Biochemist: The site on this DNA-binding protein from Pseudomonadota is rich in lysine and arginine, whose charged tips sit on long, greasy stems. How does an 89-residue minibinder accommodate both?

Target: MNNANPITPIAVSVEESTRYSGHTRSATYEAIAKGELISFKSGKRRLILVKELEAWLNRLAKENAR

Starting binder: PSARAERLMKRLIKRLKREGELDLKGLNEALDEVEDENDLDSYHVGMAVASLMGASPAEMEAMLDEFDKAMNESEDDFVAAVLEVIKQL

Here is the predicted structure of the unmutated complex.
Amino acid sequence: MNNANPITPIAVSVEESTRYSGHTRSATYEAIAKGELISFKSGKRRLILVKELEAWLNRLAKENAR
Amino acid sequence: PSARAERLMKRLIKRLKREGELDLKGLNEALDEVEDENDLDSYHVGMAVASLMGASPAEMEAMLDEFDKAMNESEDDFVAAVLEVIKQL
Repeated sequence: MNNANPITPIAVSVEESTRYSGHTRSATYEAIAKGELISFKSGKRRLILVKELEAWLNRLAKENAR
Repeated sequence: PSARAERLMKRLIKRLKREGELDLKGLNEALDEVEDENDLDSYHVGMAVASLMGASPAEMEAMLDEFDKAMNESEDDFVAAVLEVIKQL
């Protein structure tokens, strides 16, 4: 199939991010609109730096921790 | 879904039709302008166009998947896919 040595992405599309975050495309866009998740546009596509996705998920984890 | 994005797309389509610029070049340039001015991306455009078509939730998801497939090939393929849908309006 693919090469065994993939390059780890620095940024992902909103669609790709759903596999990492477990959130839906619409939930991700809601977080972006609320300013909870930092994103940027690259042409017609919206991208999220992996570090920003991690930061967002870490905040959610802390907020929901028991 | 954004009522604002839908309104912007309605005006864009009407203008392009009126000016005889409903083609790949005209649509691409107009979309770039609207997207940049309003912090919108291809997802917002796809949602708005599907909404203008009167798509059901299931039809909207299918249309978004097709737009995403086109976008994965190129921005030009995305614009062409949107143009084909807009011509049906």

Structural biologist: Initially, its carboxylates pair with target R25, K41, K44 and R46, while aromatic rings lie against target Y29. All structures and outcomes here are computed, not measured. Each variant is compared with the reference, the best design so far.

Biochemist: Should I expect D36Q with V79W to change binding?

Structural biologist: Yes, for the worse, in the prediction. Binder D36 in helix 2 forms a salt bridge with target K41, and V79 in helix 5 rests against target K44. Lost charge or added bulk could be responsible, but the variant has no reliable pose to inspect.

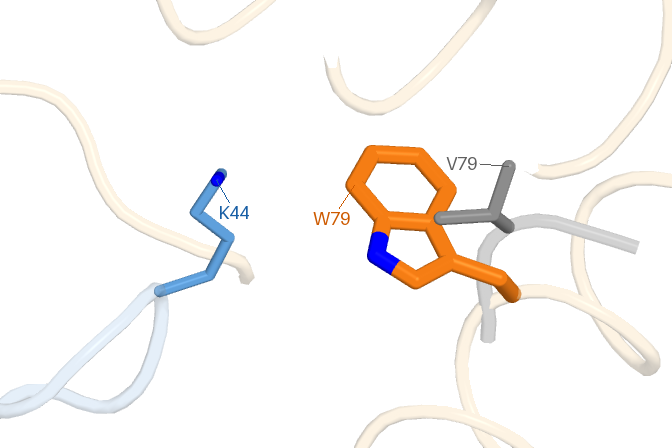
V79W near target K44, with the old side chain gray, the new one orange and target residues blue. Dashes in these pictures mark polar contacts in a single prediction; a bond that most other predictions lack is treated as absent in the text.

Biochemist: Briefly: E35A, N72S and V79K?

Structural biologist: Predicted binding is badly impaired, and the pose is uncertain. Alanine removes binder E35's salt bridge to target K44, and lysine at 79 would put a positive charge beside that same residue. Binder N72 has no steady contact to lose.

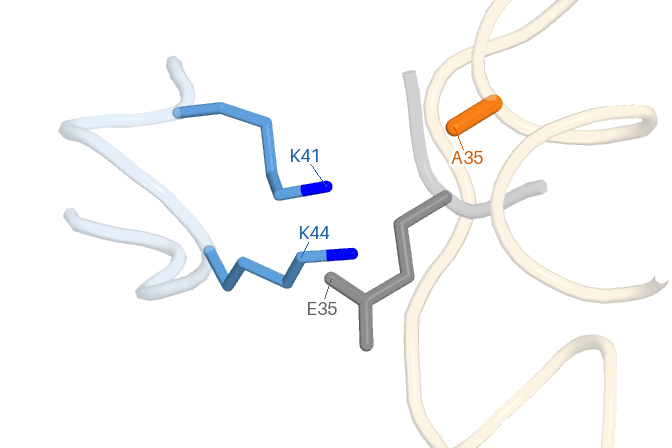
E35A with target K41 and K44.

Biochemist: What's the verdict on L40M?

Structural biologist: Favorable: stronger predicted binding, so this becomes the reference. Both residues make a backbone hydrogen bond to target K41 from the loop after helix 2. That unchanged contact doesn't explain the gain.

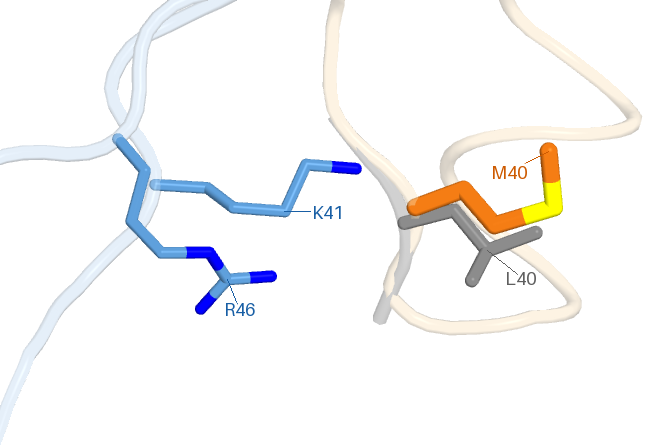
L40M with target K41 and R46.

Biochemist: What would you expect from S42N with V79D?

Structural biologist: Probably much weaker binding, with no dependable pose. Binder S42 in helix 3 hydrogen-bonds to the backbone of target K44, while V79 touches that lysine. Aspartate may suit its greasy stem poorly, but either mutation could be at fault.

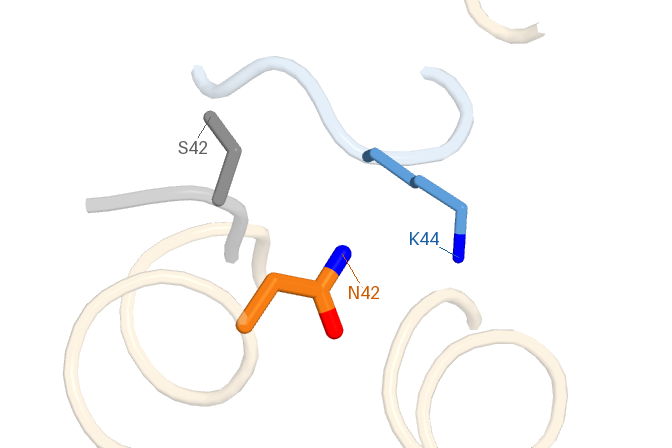
S42N near target K44, with the variant laid onto the earlier design's pose.

Biochemist: Estimate the effect of E35D with E75Q.

Structural biologist: They likely impair binding severely. The shorter D35 pairs with target K41 instead of K44, and binder D36 loses its bridge to K41. Q75 in helix 5 keeps its contacts with target K44, but binder D39 loses a backbone hydrogen bond to target R46. The rearranged charge network may be the cost.

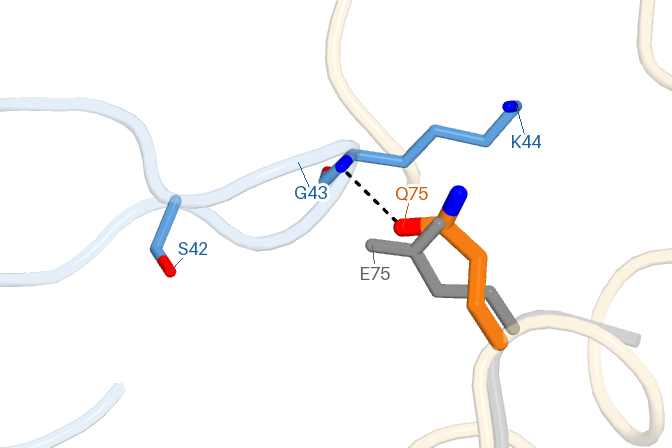
E75Q with target S42, G43 and K44.

Biochemist: Should I expect N28S, E35M and S51D to leave binding intact?

Structural biologist: No, the model has it weakening. In helix 2, S28 gains a hydrogen bond to target K44, and M35 trades a salt bridge for packing there. Binder S42 loses packing and a hydrogen bond to that lysine, while position 51 stays off the interface.

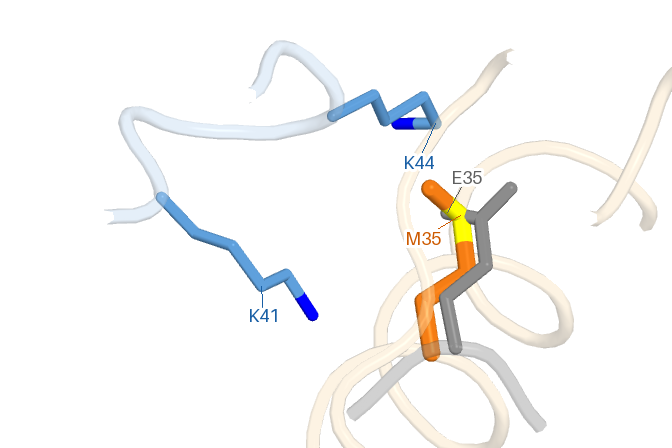
E35M with target K41 and K44.

Biochemist: Briefly: L64A with D68E?

Structural biologist: No real predicted effect, so the reference stands. In helix 4, alanine gives up most of leucine's packing on target R25. The longer acid at 68 still pairs with R25 and still sits near the like charge of target E15.

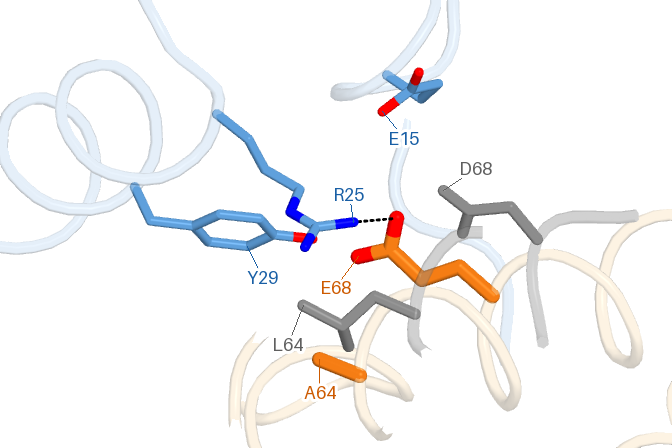
D68E and L64A with target E15, R25 and Y29.

Biochemist: What's the verdict on E35M alone?

Structural biologist: Indifferent: predicted binding barely moves, and it isn't kept. Methionine and binder L31 lie against target K44, while binder E75 takes over the salt bridge. These gains may offset the lost E35 charge and loosened S42 contacts.

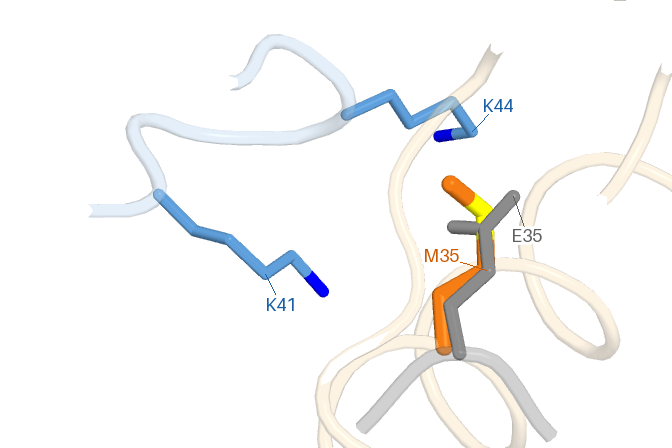
E35M with target K41 and K44.

Biochemist: What might L31A, D41L and D68E do?

Structural biologist: Probably weaken binding greatly, and no pose is trustworthy. Binder L31 only grazes target K44, and D68E appeared in a neutral variant. I suspect loop residue D41, since leucine can replace neither its hydrogen bond to target Y29 nor its salt bridge to target R46.

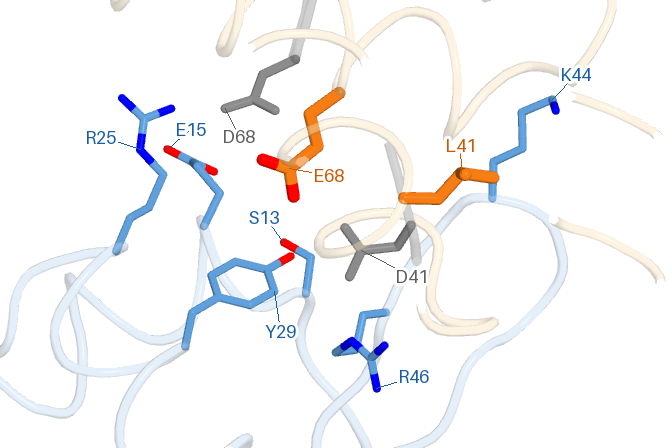
D41L and D68E near target S13, E15, R25, Y29, K44 and R46, with the variant laid onto the earlier pose.

Biochemist: Estimate the effect of N28S, E35M and S42N.

Structural biologist: They likely improve binding, and all three enter the reference. S28 hydrogen-bonds to target K44, M35 and L31 pack against it, and N42 retains only the backbone-to-backbone bond. Binder E75 now bridges target K44 and R45. The first two mutations fared worse alongside S51D, so the combination seems to matter.

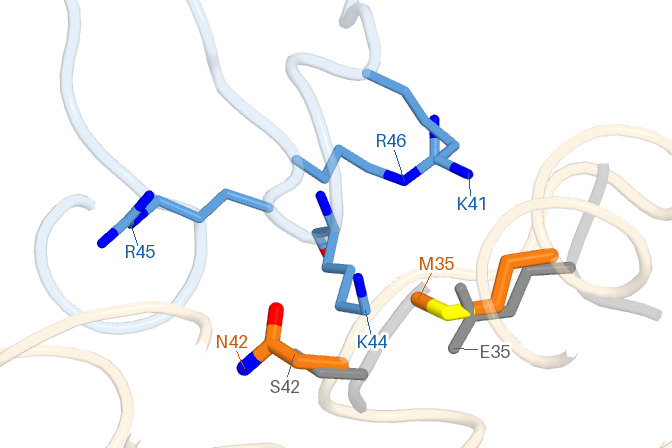
E35M and S42N with target K41, K44, R45 and R46.

Biochemist: Should I expect L64I with F67Y to change binding?

Structural biologist: Yes, for the better, as modelled, and both carry forward. Isoleucine packs against target R25, which leucine now only brushes, while neither ring at 67 makes steady contact. Binder D68 also leaves the like charge of target E15. These changes may outweigh the contacts binder L31 and N42 lose with target K44.

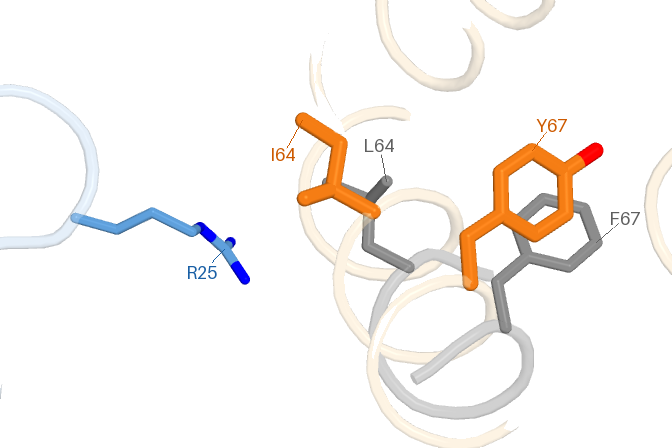
L64I and F67Y with target R25.

Biochemist: Briefly: L31I, D39S and E61W?

Structural biologist: Predicted binding drops sharply, with no convincing pose. Binder L31 hardly reaches target K44, but loop residue D39 pairs with target R46, and E61 in helix 4 with target R25. Removing two salt bridges together is a plausible cause.

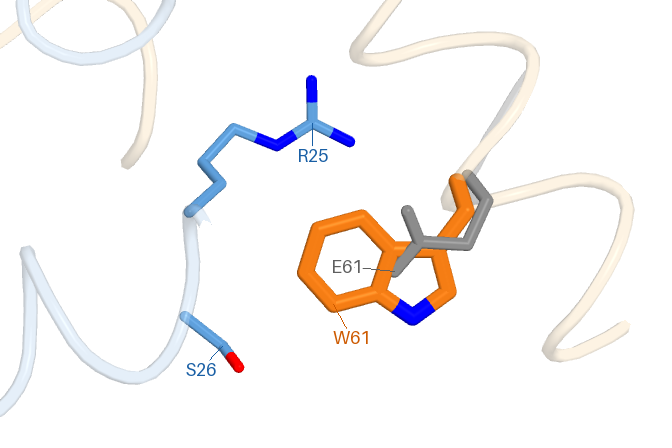
E61W near target R25 and S26, with the variant laid onto the earlier pose.

Biochemist: What's the verdict on I86V?

Structural biologist: Indifferent: no real predicted change, so the reference stays. This helix 5 position has no steady target contact with either side chain.

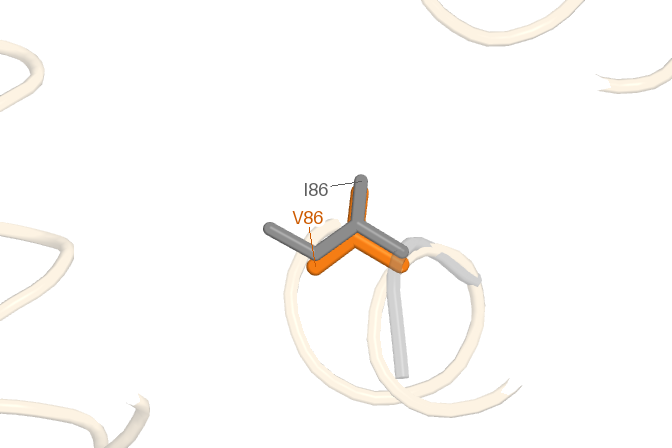
I86V, with no target residue close enough to draw.

Biochemist: What would you expect from Y43F with E61Q?

Structural biologist: Probably stronger binding, making this the reference. In helix 3, phenylalanine keeps tyrosine's packing on target R25 and Y29. Binder Q61 and D65 no longer pair with R25, and I64 loses its packing there, but L31 and N42 regain contact with target K44. Those two bridges appear dispensable here.

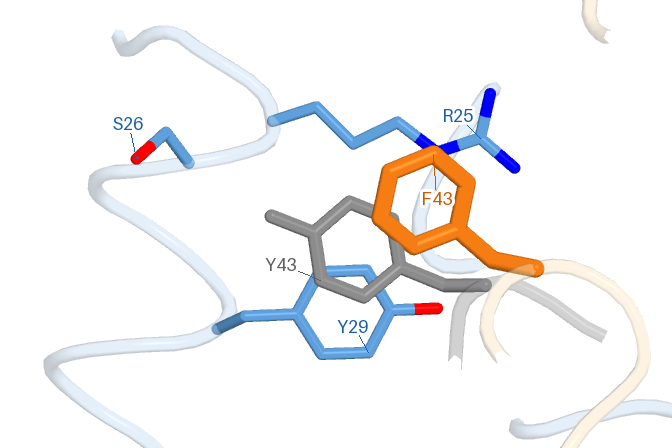
Y43F with target R25, S26 and Y29.

Biochemist: Estimate the effect of D32Q, F43V and V79E.

Structural biologist: They likely impair binding heavily. Q32 in helix 2 swaps a salt bridge to target K44 for hydrogen bonds and packing around target G43 and K44, while E79 adds a bridge to K44. The smaller V43 touches target Y29 but not R25, which also loses binder D68. That exposed arginine may contribute, though no mutation is isolated.

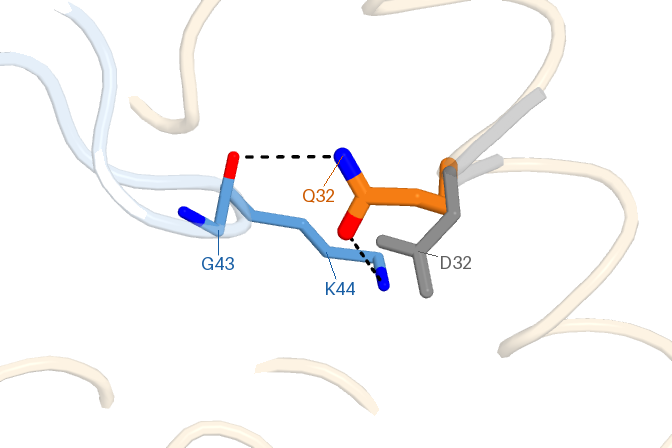
D32Q with target G43 and K44.

Biochemist: Should I expect F43Y to leave binding intact?

Structural biologist: No, it is predicted to weaken it. Both rings contact target R25 and Y29, and binder D65 even regains its bridge to R25. The contacts don't explain the loss, but this reversal isolates a preference for phenylalanine, perhaps because the hydroxyl is costly to bury.

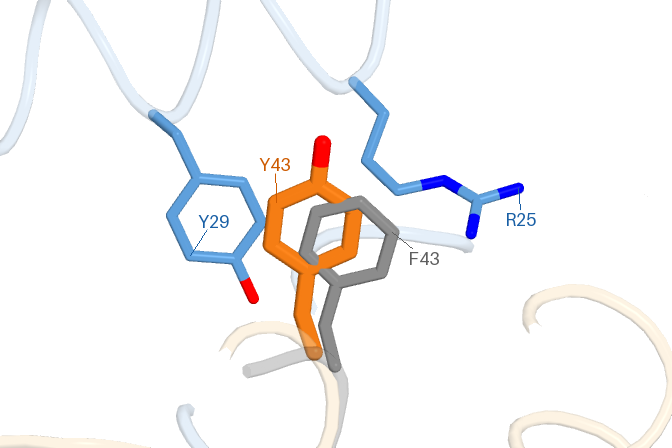
F43Y with target R25 and Y29.

Biochemist: Briefly: V79W alone?

Structural biologist: It greatly impairs modelled binding. Tryptophan still touches target K44, but binder M71 and E75 lose their packing on that lysine, and E75 its hydrogen bond to the backbone. The large ring probably crowds its neighbors out.

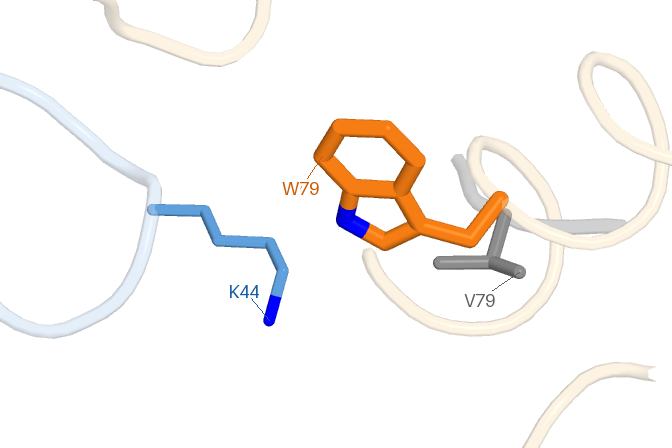
V79W with target K44.

Biochemist: What's the verdict on D39Y with D41M?

Structural biologist: Unfavorable: far weaker predicted binding, and the pose is unresolved. Both binder aspartates pair with target R46, and D41 also hydrogen-bonds to target Y29. Larger, uncharged replacements would presumably leave the arginine without its partners.

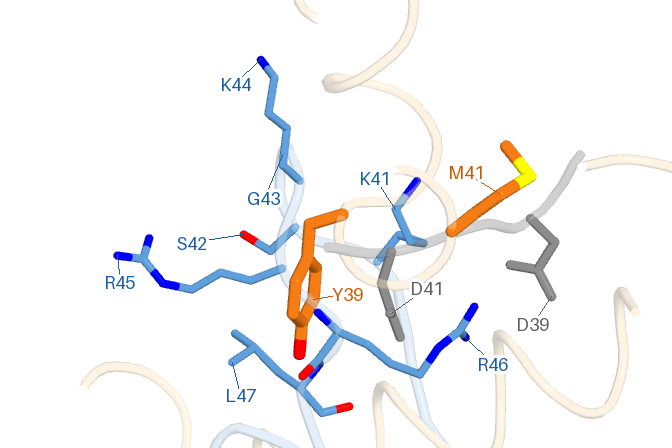
D39Y and D41M near target residues K41 through L47, with the variant laid onto the earlier pose.

Biochemist: What might M40I do?

Structural biologist: Probably nothing, so methionine stays. The backbone hydrogen bond to target K41 survives, as it does with every residue tried here.

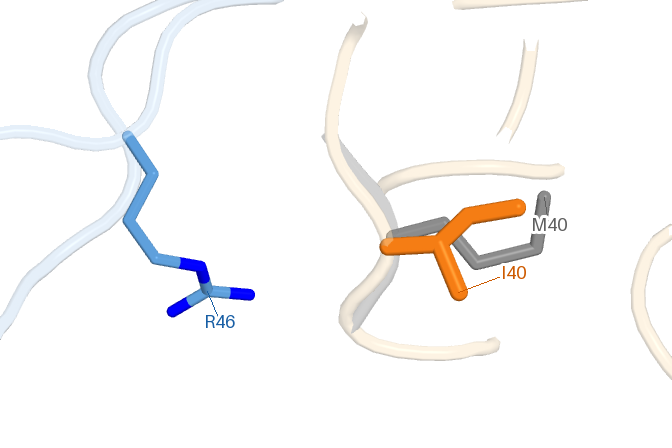
M40I with target R46.

Biochemist: Which design comes out best overall?

Structural biologist: The one carrying N28S, E35M, L40M, S42N, Y43F, E61Q, L64I and F67Y. Its predicted interface is confident and ranks far above the start.

Final binder: PSARAERLMKRLIKRLKREGELDLKGLSEALDEVMDENDMDNFHVGMAVASLMGASPAEMQAMIDEYDKAMNESEDDFVAAVLEVIKQL

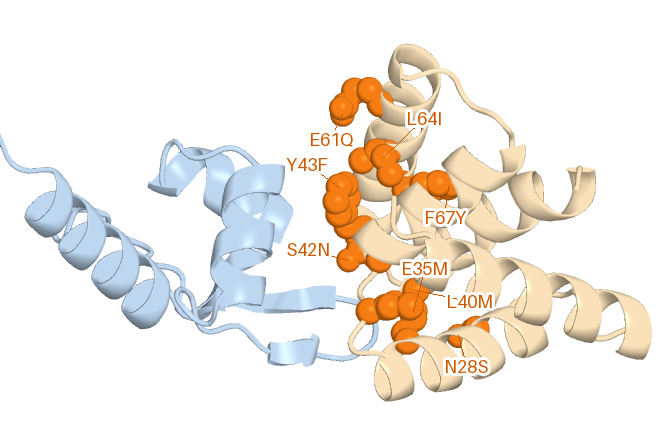
The final complex, with the target pale blue, the binder pale orange and side chains that differ from the start as orange spheres.

Biochemist: So what does this target want from a binder?

Structural biologist: The predictions favor surrounding target K44 with mixed chemistry: binder D32 and E75 for its charge, S28 and the N42 backbone for hydrogen bonds, and L31, M35, M71 and V79 for its stem. They favor aspartates at binder 39 and 41 facing target R46, although those were only changed in combinations. Binder D36 and the backbone at 40 hold target K41. Phenylalanine at binder 43 covers target R25 and Y29, helped by binder H44 on the tyrosine and D68 on the arginine.

They disfavor stripping the loop's acids, restoring the hydroxyl at 43 or putting tryptophan at 79. Every variant that replaced V79 fared worse, including those with charged residues, and extra salt bridges do not guarantee stronger predicted binding.